# Nanobody design against a Streptomyces LexA family protein

Target, a LexA family protein from Streptomyces (possibly a single domain of it): MNDFTDRQARILRYLRAWVADHGEPPTVRQLAEGVGLSSPSSAHYQLSRLEACGAVRRTGGRHRSWITC

Starting nanobody (VHH), numbered sequentially along the chain: QVQLVESGGGLVQAGGSLRLSCAASGFTISGEISAWYRQAPGKEREWVAAIIDSGGSTRYADSVKGRFTISRDNAKNTVYLQMNSLKPEDTAVYYCNVLVDIGEGGTENYWGQGTQVTVSA

Computed backbone of the complex, before any changes:
Amino acid sequence: MNDFTDRQARILRYLRAWVADHGEPPTVRQLAEGVGLSSPSSAHYQLSRLEACGAVRRTGGRHRSWITC
Amino acid sequence: QVQLVESGGGLVQAGGSLRLSCAASGFTISGEISAWYRQAPGKEREWVAAIIDSGGSTRYADSVKGRFTISRDNAKNTVYLQMNSLKPEDTAVYYCNVLVDIGEGGTENYWGQGTQVTVSA
């Protein structure tokens, strides 16, 4: 069952597409710009909620980025 | 003051069951995302299960689906993890986490101290 908001669904789709295209996750800023969020802080808010739901996890990369589970 | 206190851990044989509790004080959990994580020695902490909304929707890691059940008692301000059919691979410290919406687009993670679960072969 998908209880994700439209914004959250866009984030998940964007993360999957970005990793498929680039071989690594985007920065939070790149994600915010790519899904039309007003700021990196807005993207971080949504990522924190998605992480707590188990839909994304943090990577140990240089940019403190997330990947989909 | 905000506190999360886990209890219910212990030593159990494979195939057994345990129920973990996480009692929250200083805030109401019913509208927040509550989750359980675990960390085995030498491994990274991993997400196990969550209740993701006020309606009680749940999600589980693939490794625990069908064996673990997360639940919430709003009157007691407590989150539970019922763990059945335990395996030695479930041995870990289990942590309660609540992600609180503090307004203005901000969040705060609260963590308990952890409770040890040990599953012997």

All structures and binding changes described here were computed, not measured.

## 1. A50L/R59Y

The paired CDR2 substitutions A50L/R59Y ranked far worse than the starting design. Binder Arg59 had rested against target Cys53 and hydrogen-bonded to its backbone, while Ala50 had only grazed target Ala52 and Cys53. The variant could not be docked reliably. Leucine may have been too bulky, or tyrosine unable to replace the arginine's bond, but the two effects could not be separated.

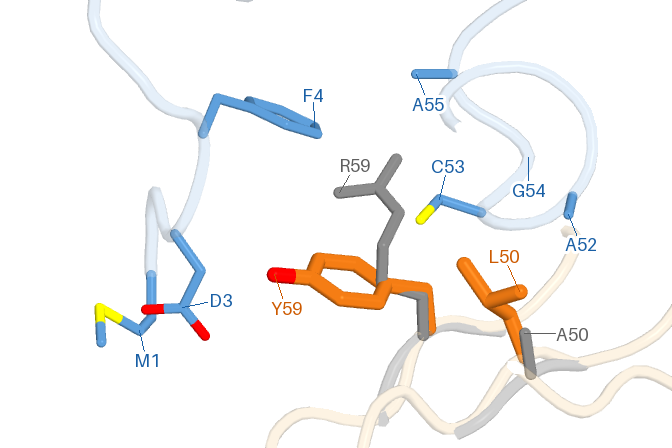
A50L/R59Y laid onto the earlier pose near target Ala52, Cys53 and Gly54, with old side chains in gray, new ones in orange and target residues in blue. Dashes in these pictures mark polar contacts in a single prediction; the text goes by what most predictions agree on, which may be fewer bonds.

## 2. I102L

I102L in CDR3 was predicted to be tolerated, leaving the ranking about the same. Neither isoleucine nor leucine made lasting contact with the target, so this exchange of similar hydrophobic side chains probably had little to disturb. It was not carried forward.

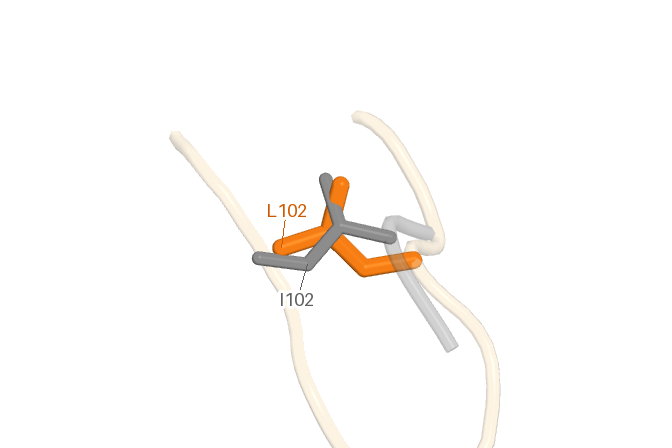
I102L, with no target residue close enough to be drawn.

## 3. D53F

With D53F in CDR2, predicted affinity fell, and the starting design stayed ahead. Binder Asp53 had no persistent target contact, yet the phenylalanine variant lacked a dependable binding pose. Lost contacts do not explain this, although replacing a small acid with an aromatic ring might have unsettled the loop.

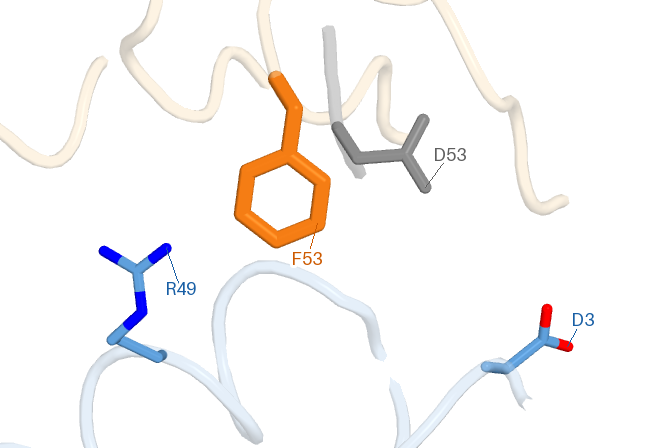
D53F with target Asp3 and Arg49.

## 4. L99F

L99F in CDR3 was predicted to be highly damaging and was dropped. Binder Leu99 had nestled against Ser48, Arg49 and Ala52 on a target helix. With phenylalanine, the placement of the nanobody became uncertain, suggesting that a rigid, flat ring suited this surface poorly despite being hydrophobic too.

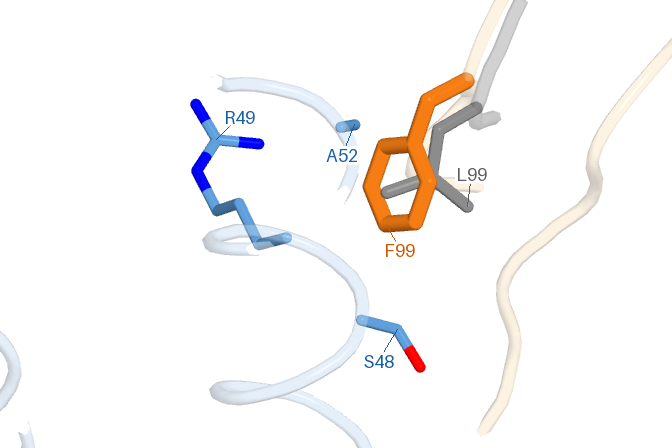
L99F with target Ser48, Arg49 and Ala52.

## 5. I52E

The CDR2 substitution I52E ranked worse than the starting design and was not kept. Binder Ile52 had lain against target Cys53, and the glutamate variant had no well-defined pose. A carboxylate prefers water or a polar partner, so it was probably a poor match for the largely nonpolar cysteine.

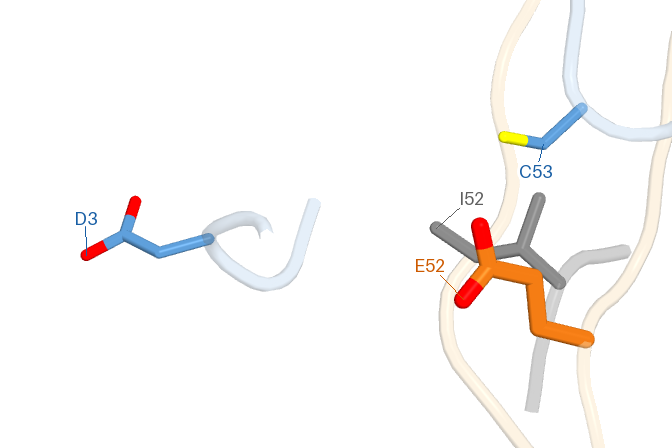
I52E with target Asp3 and Cys53.

## 6. S54A/G106R

S54A in CDR2 and G106R in CDR3 were together predicted to be advantageous, and the variant became the best design so far. Binder position 54 made no regular target contact as serine or alanine, and position 106 only brushed target Tyr45 as glycine or arginine. The contacts therefore left the gain unexplained, and neither substitution could be credited alone. Both were carried forward.

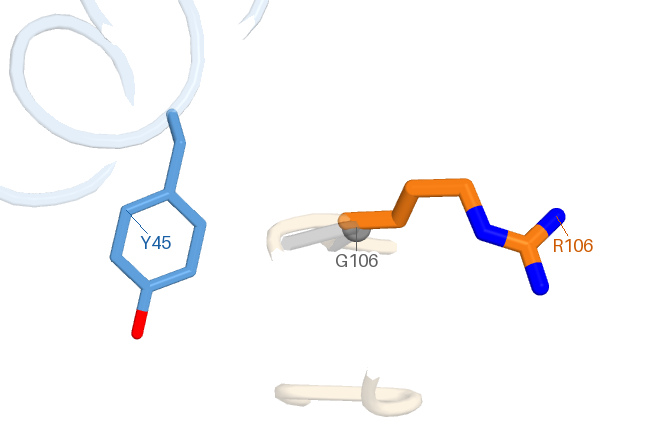
G106R with target Tyr45.

## 7. L99Y/R106L

Predicted affinity fell sharply with L99Y/R106L, both in CDR3, and the pair was discarded. Binder Leu99 had fitted against target Ser48, Arg49 and Ala52, whereas Arg106 had only skimmed Tyr45. No convincing complex emerged for the variant. An aromatic ring at 99 was a plausible cause, given trial 4, but R106L may also have contributed.

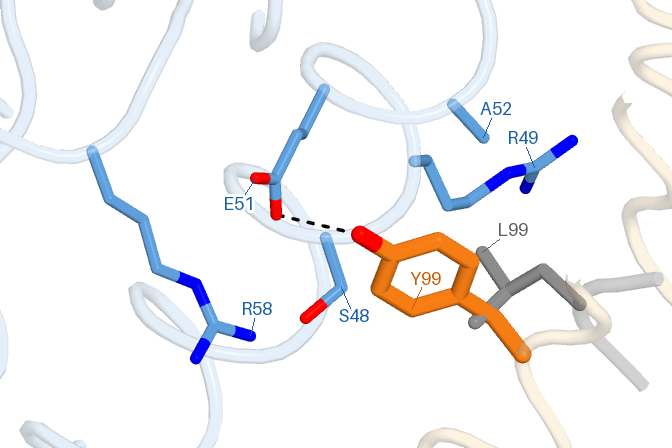
L99Y with target Ser48, Arg49, Glu51 and Ala52.

## 8. R59Q

R59Q in CDR2 ranked far worse than the best design so far, so arginine stayed. Binder Arg59 had provided close packing and a backbone hydrogen bond at target Cys53, whereas glutamine made only marginal contact there. Glutamine can donate hydrogen bonds, but it is shorter and uncharged, which suggested that the site needed arginine's reach, its charge or both.

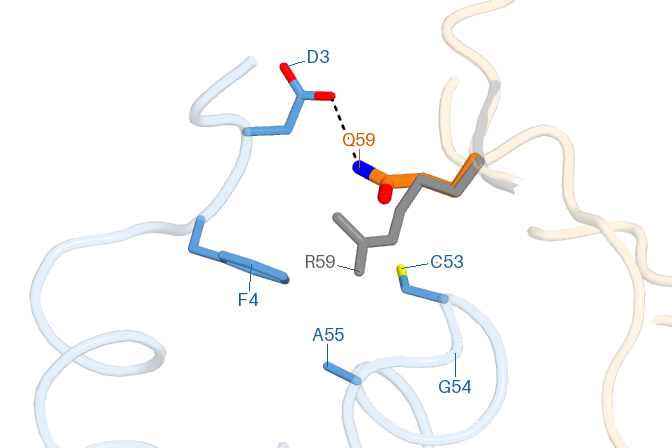
R59Q with target Asp3, Phe4, Cys53 and Gly54.

## 9. L99I

The CDR3 substitution L99I caused a large fall in predicted affinity and was rejected. Leucine had sat against target Ser48, Arg49 and Ala52, but the isoleucine variant could not be positioned with confidence. Isoleucine is the same size and simply branches nearer the backbone. Together with the aromatic variants, this pointed to a need for leucine's particular shape.

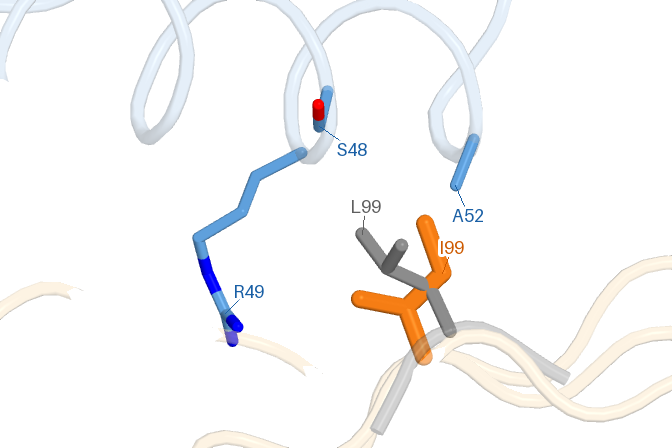
L99I with target Ser48, Arg49 and Ala52.

## 10. R106W

R106W in CDR3 was predicted to be severely damaging, and Arg106 was retained. Both side chains made only glancing contact with target Tyr45, so the indole gained no substantial aromatic packing. The contacts did not account for such a large loss, though the bulky ring may have altered the loop's preferred shape.

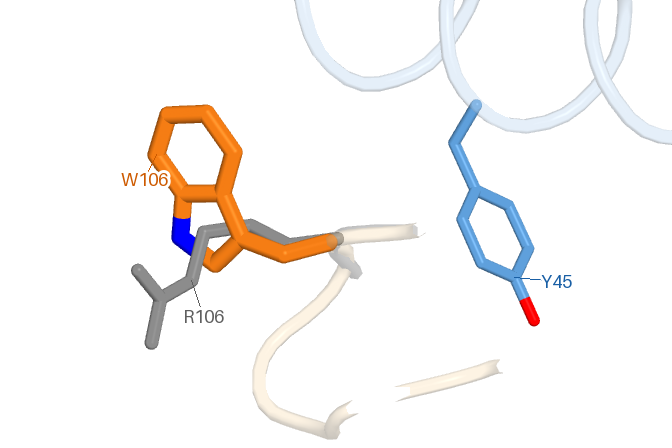
R106W with target Tyr45.

## 11. G105E

Predicted affinity rose with G105E in CDR3, making this the best design so far. Binder Gly105 had scarcely reached target Tyr45, but glutamate lay against both Tyr45 and Ser42 and hydrogen-bonded to Ser42. Nearby, binder Asp101 gained a salt bridge with target Arg49. Glutamate's length and hydrogen-bond-accepting tip seemed to suit this polar stretch of helix, and may have helped settle the rest of the loop.

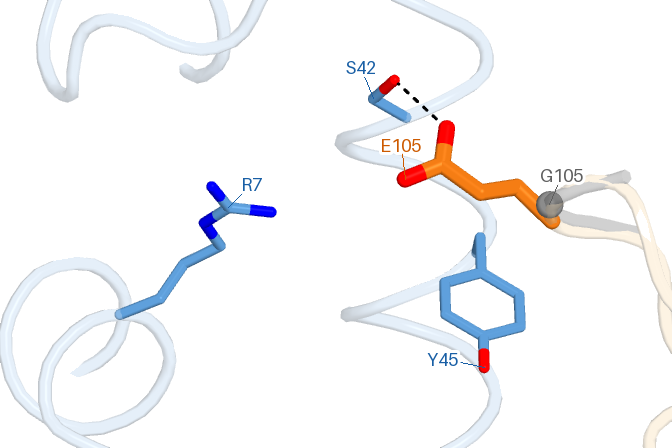
G105E with target Arg7, Ser42 and Tyr45.

## 12. A35Y

A35Y in CDR1 ranked far worse than the best design so far and was set aside. Binder Ala35 had been in faint contact with target Ala52, and the tyrosine variant yielded no trustworthy pose. Since binder Ile33, Trp47 and Leu99 already surrounded Ala52, there was probably no room for a large ring.

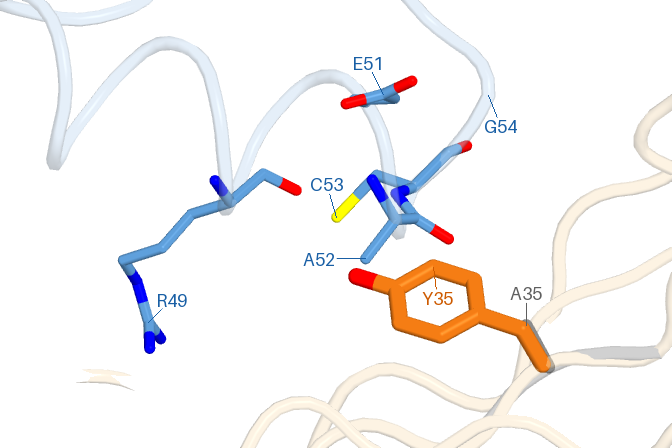
A35Y laid onto the earlier pose, with target Arg49, Ala52 and Cys53.

## 13. S57H/R59S

The CDR2 pair S57H/R59S was predicted to be damaging and was not adopted. Binder Arg59 had leaned on target Phe4 and Cys53 and bonded to the Cys53 backbone, whereas serine merely grazed Asn2 and Cys53. Position 57 had no stable target contact as serine or histidine. Losing the arginine was the likelier cause, consistent with trial 8, although the histidine's effect was not isolated.

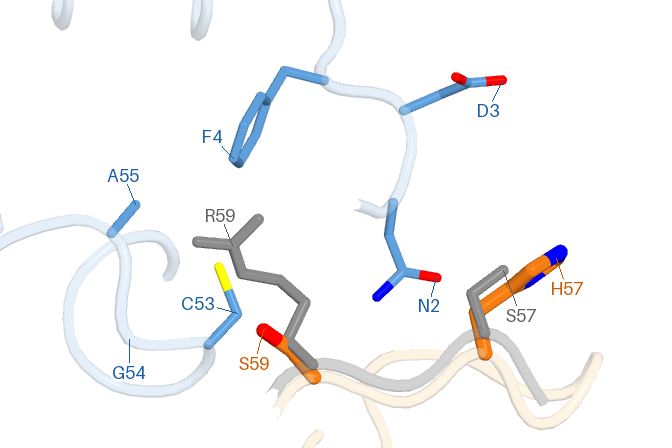
S57H/R59S with target Asn2, Asp3, Phe4 and Cys53.

## 14. D101W

With D101W in CDR3, predicted affinity fell steeply, so aspartate remained. Binder Asp101 had pressed against target Tyr45, hydrogen-bonded to it and formed a salt bridge with Arg49. The tryptophan variant had no reliable binding arrangement. A large, neutral indole presumably could not replace a compact carboxylate serving both a tyrosine and an arginine.

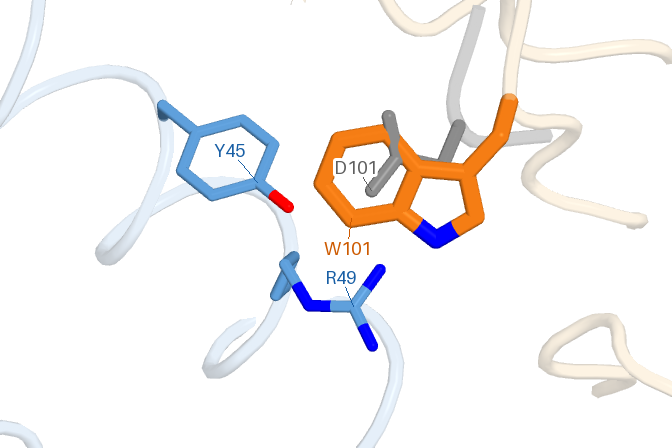
D101W laid onto the earlier pose, with target Tyr45 and Arg49.

## 15. I33P

I33P in CDR1 ranked far worse than the best design so far and was discarded. Proline touched target Arg49 and Ala52 as isoleucine had, but the salt bridge between binder Asp101 and Arg49 disappeared. Proline's smaller ring and constrained backbone may have shifted the packing around Arg49 enough to disrupt that neighboring interaction.

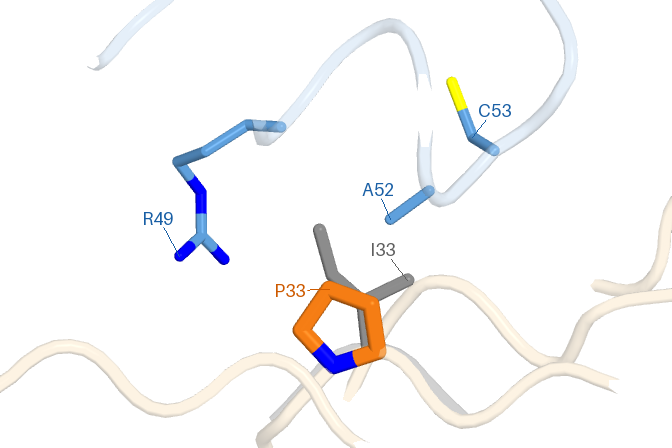
I33P with target Arg49, Ala52 and Cys53.

## 16. S57R

S57R in CDR2 was predicted to be advantageous and was kept. Binder Ser57 had made no consistent target contact, but arginine hydrogen-bonded to the backbone of target Asn2 and formed a salt bridge with Asp3. Binder Arg59 also gained packing and a salt bridge with Asp3. A long, positive side chain apparently suited this acidic N-terminal loop, which neither serine nor histidine had engaged from position 57.

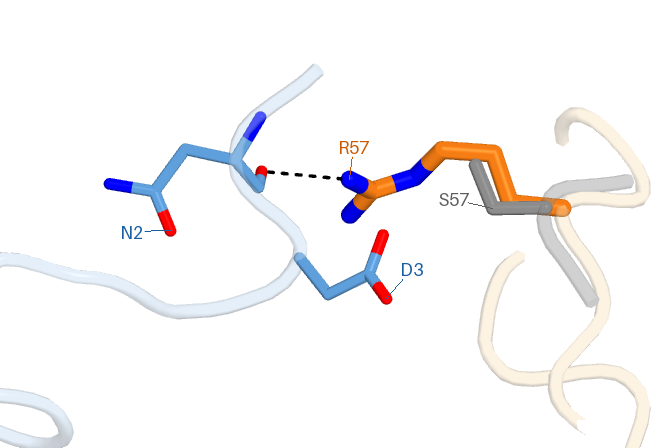
S57R with target Asn2 and Asp3.

## The final design

The best design overall carried S54A/S57R/G105E/G106R. It ranked far better than the starting nanobody, and its interface was predicted with confidence.

Final sequence: QVQLVESGGGLVQAGGSLRLSCAASGFTISGEISAWYRQAPGKEREWVAAIIDAGGRTRYADSVKGRFTISRDNAKNTVYLQMNSLKPEDTAVYYCNVLVDIGEERTENYWGQGTQVTVSA

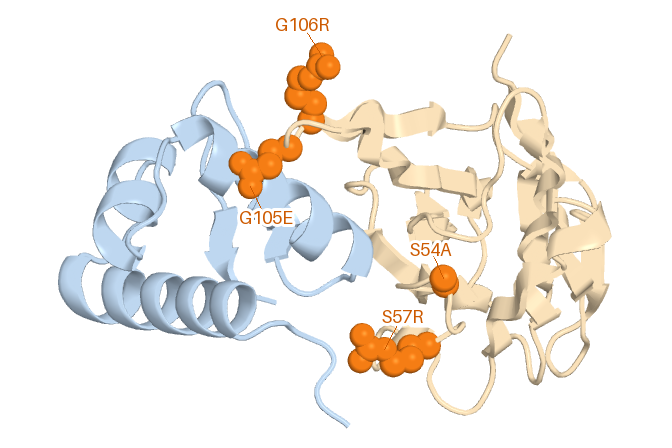
The whole final complex, with the target in pale blue, the binder in pale orange and side chains that differ from the start as orange spheres.

## What this target wants from a binder

The predictions favored a closely fitted nonpolar center. Binder Ile33 and Leu99 covered target Arg49 and Ala52, with Leu99 also reaching Ser48, and Ile52 met Cys53 and Asp3. Framework Trp47, which was never varied, lay against target Cys53 and Gly54 and hydrogen-bonded to the Ala52 backbone. Leucine was preferred to every alternative tried at 99, and alanine to tyrosine at 35.

Around that center, the predictions favored complementary charged side chains. In CDR2, Arg57 and Arg59 paired with target Asp3 and bonded to the backbones of Asn2 and Cys53, respectively. In CDR3, Asp101 engaged target Tyr45 and Arg49, Glu105 engaged Ser42 and Tyr45, and the unchanged Thr107 also rested on Tyr45. Both gains traceable to a single substitution came from giving a small, little-used binder residue a long side chain that reached a polar partner.

The predictions argued against aromatic rings at binder positions 35, 53, 99, 101 and 106, isoleucine at 99, proline at 33, glutamate at 52 and replacing Arg59. Positions with little target contact were not necessarily free to vary: a conservative exchange at 102 was tolerated, but bulky rings at 35, 53 and 106 all lowered predicted affinity.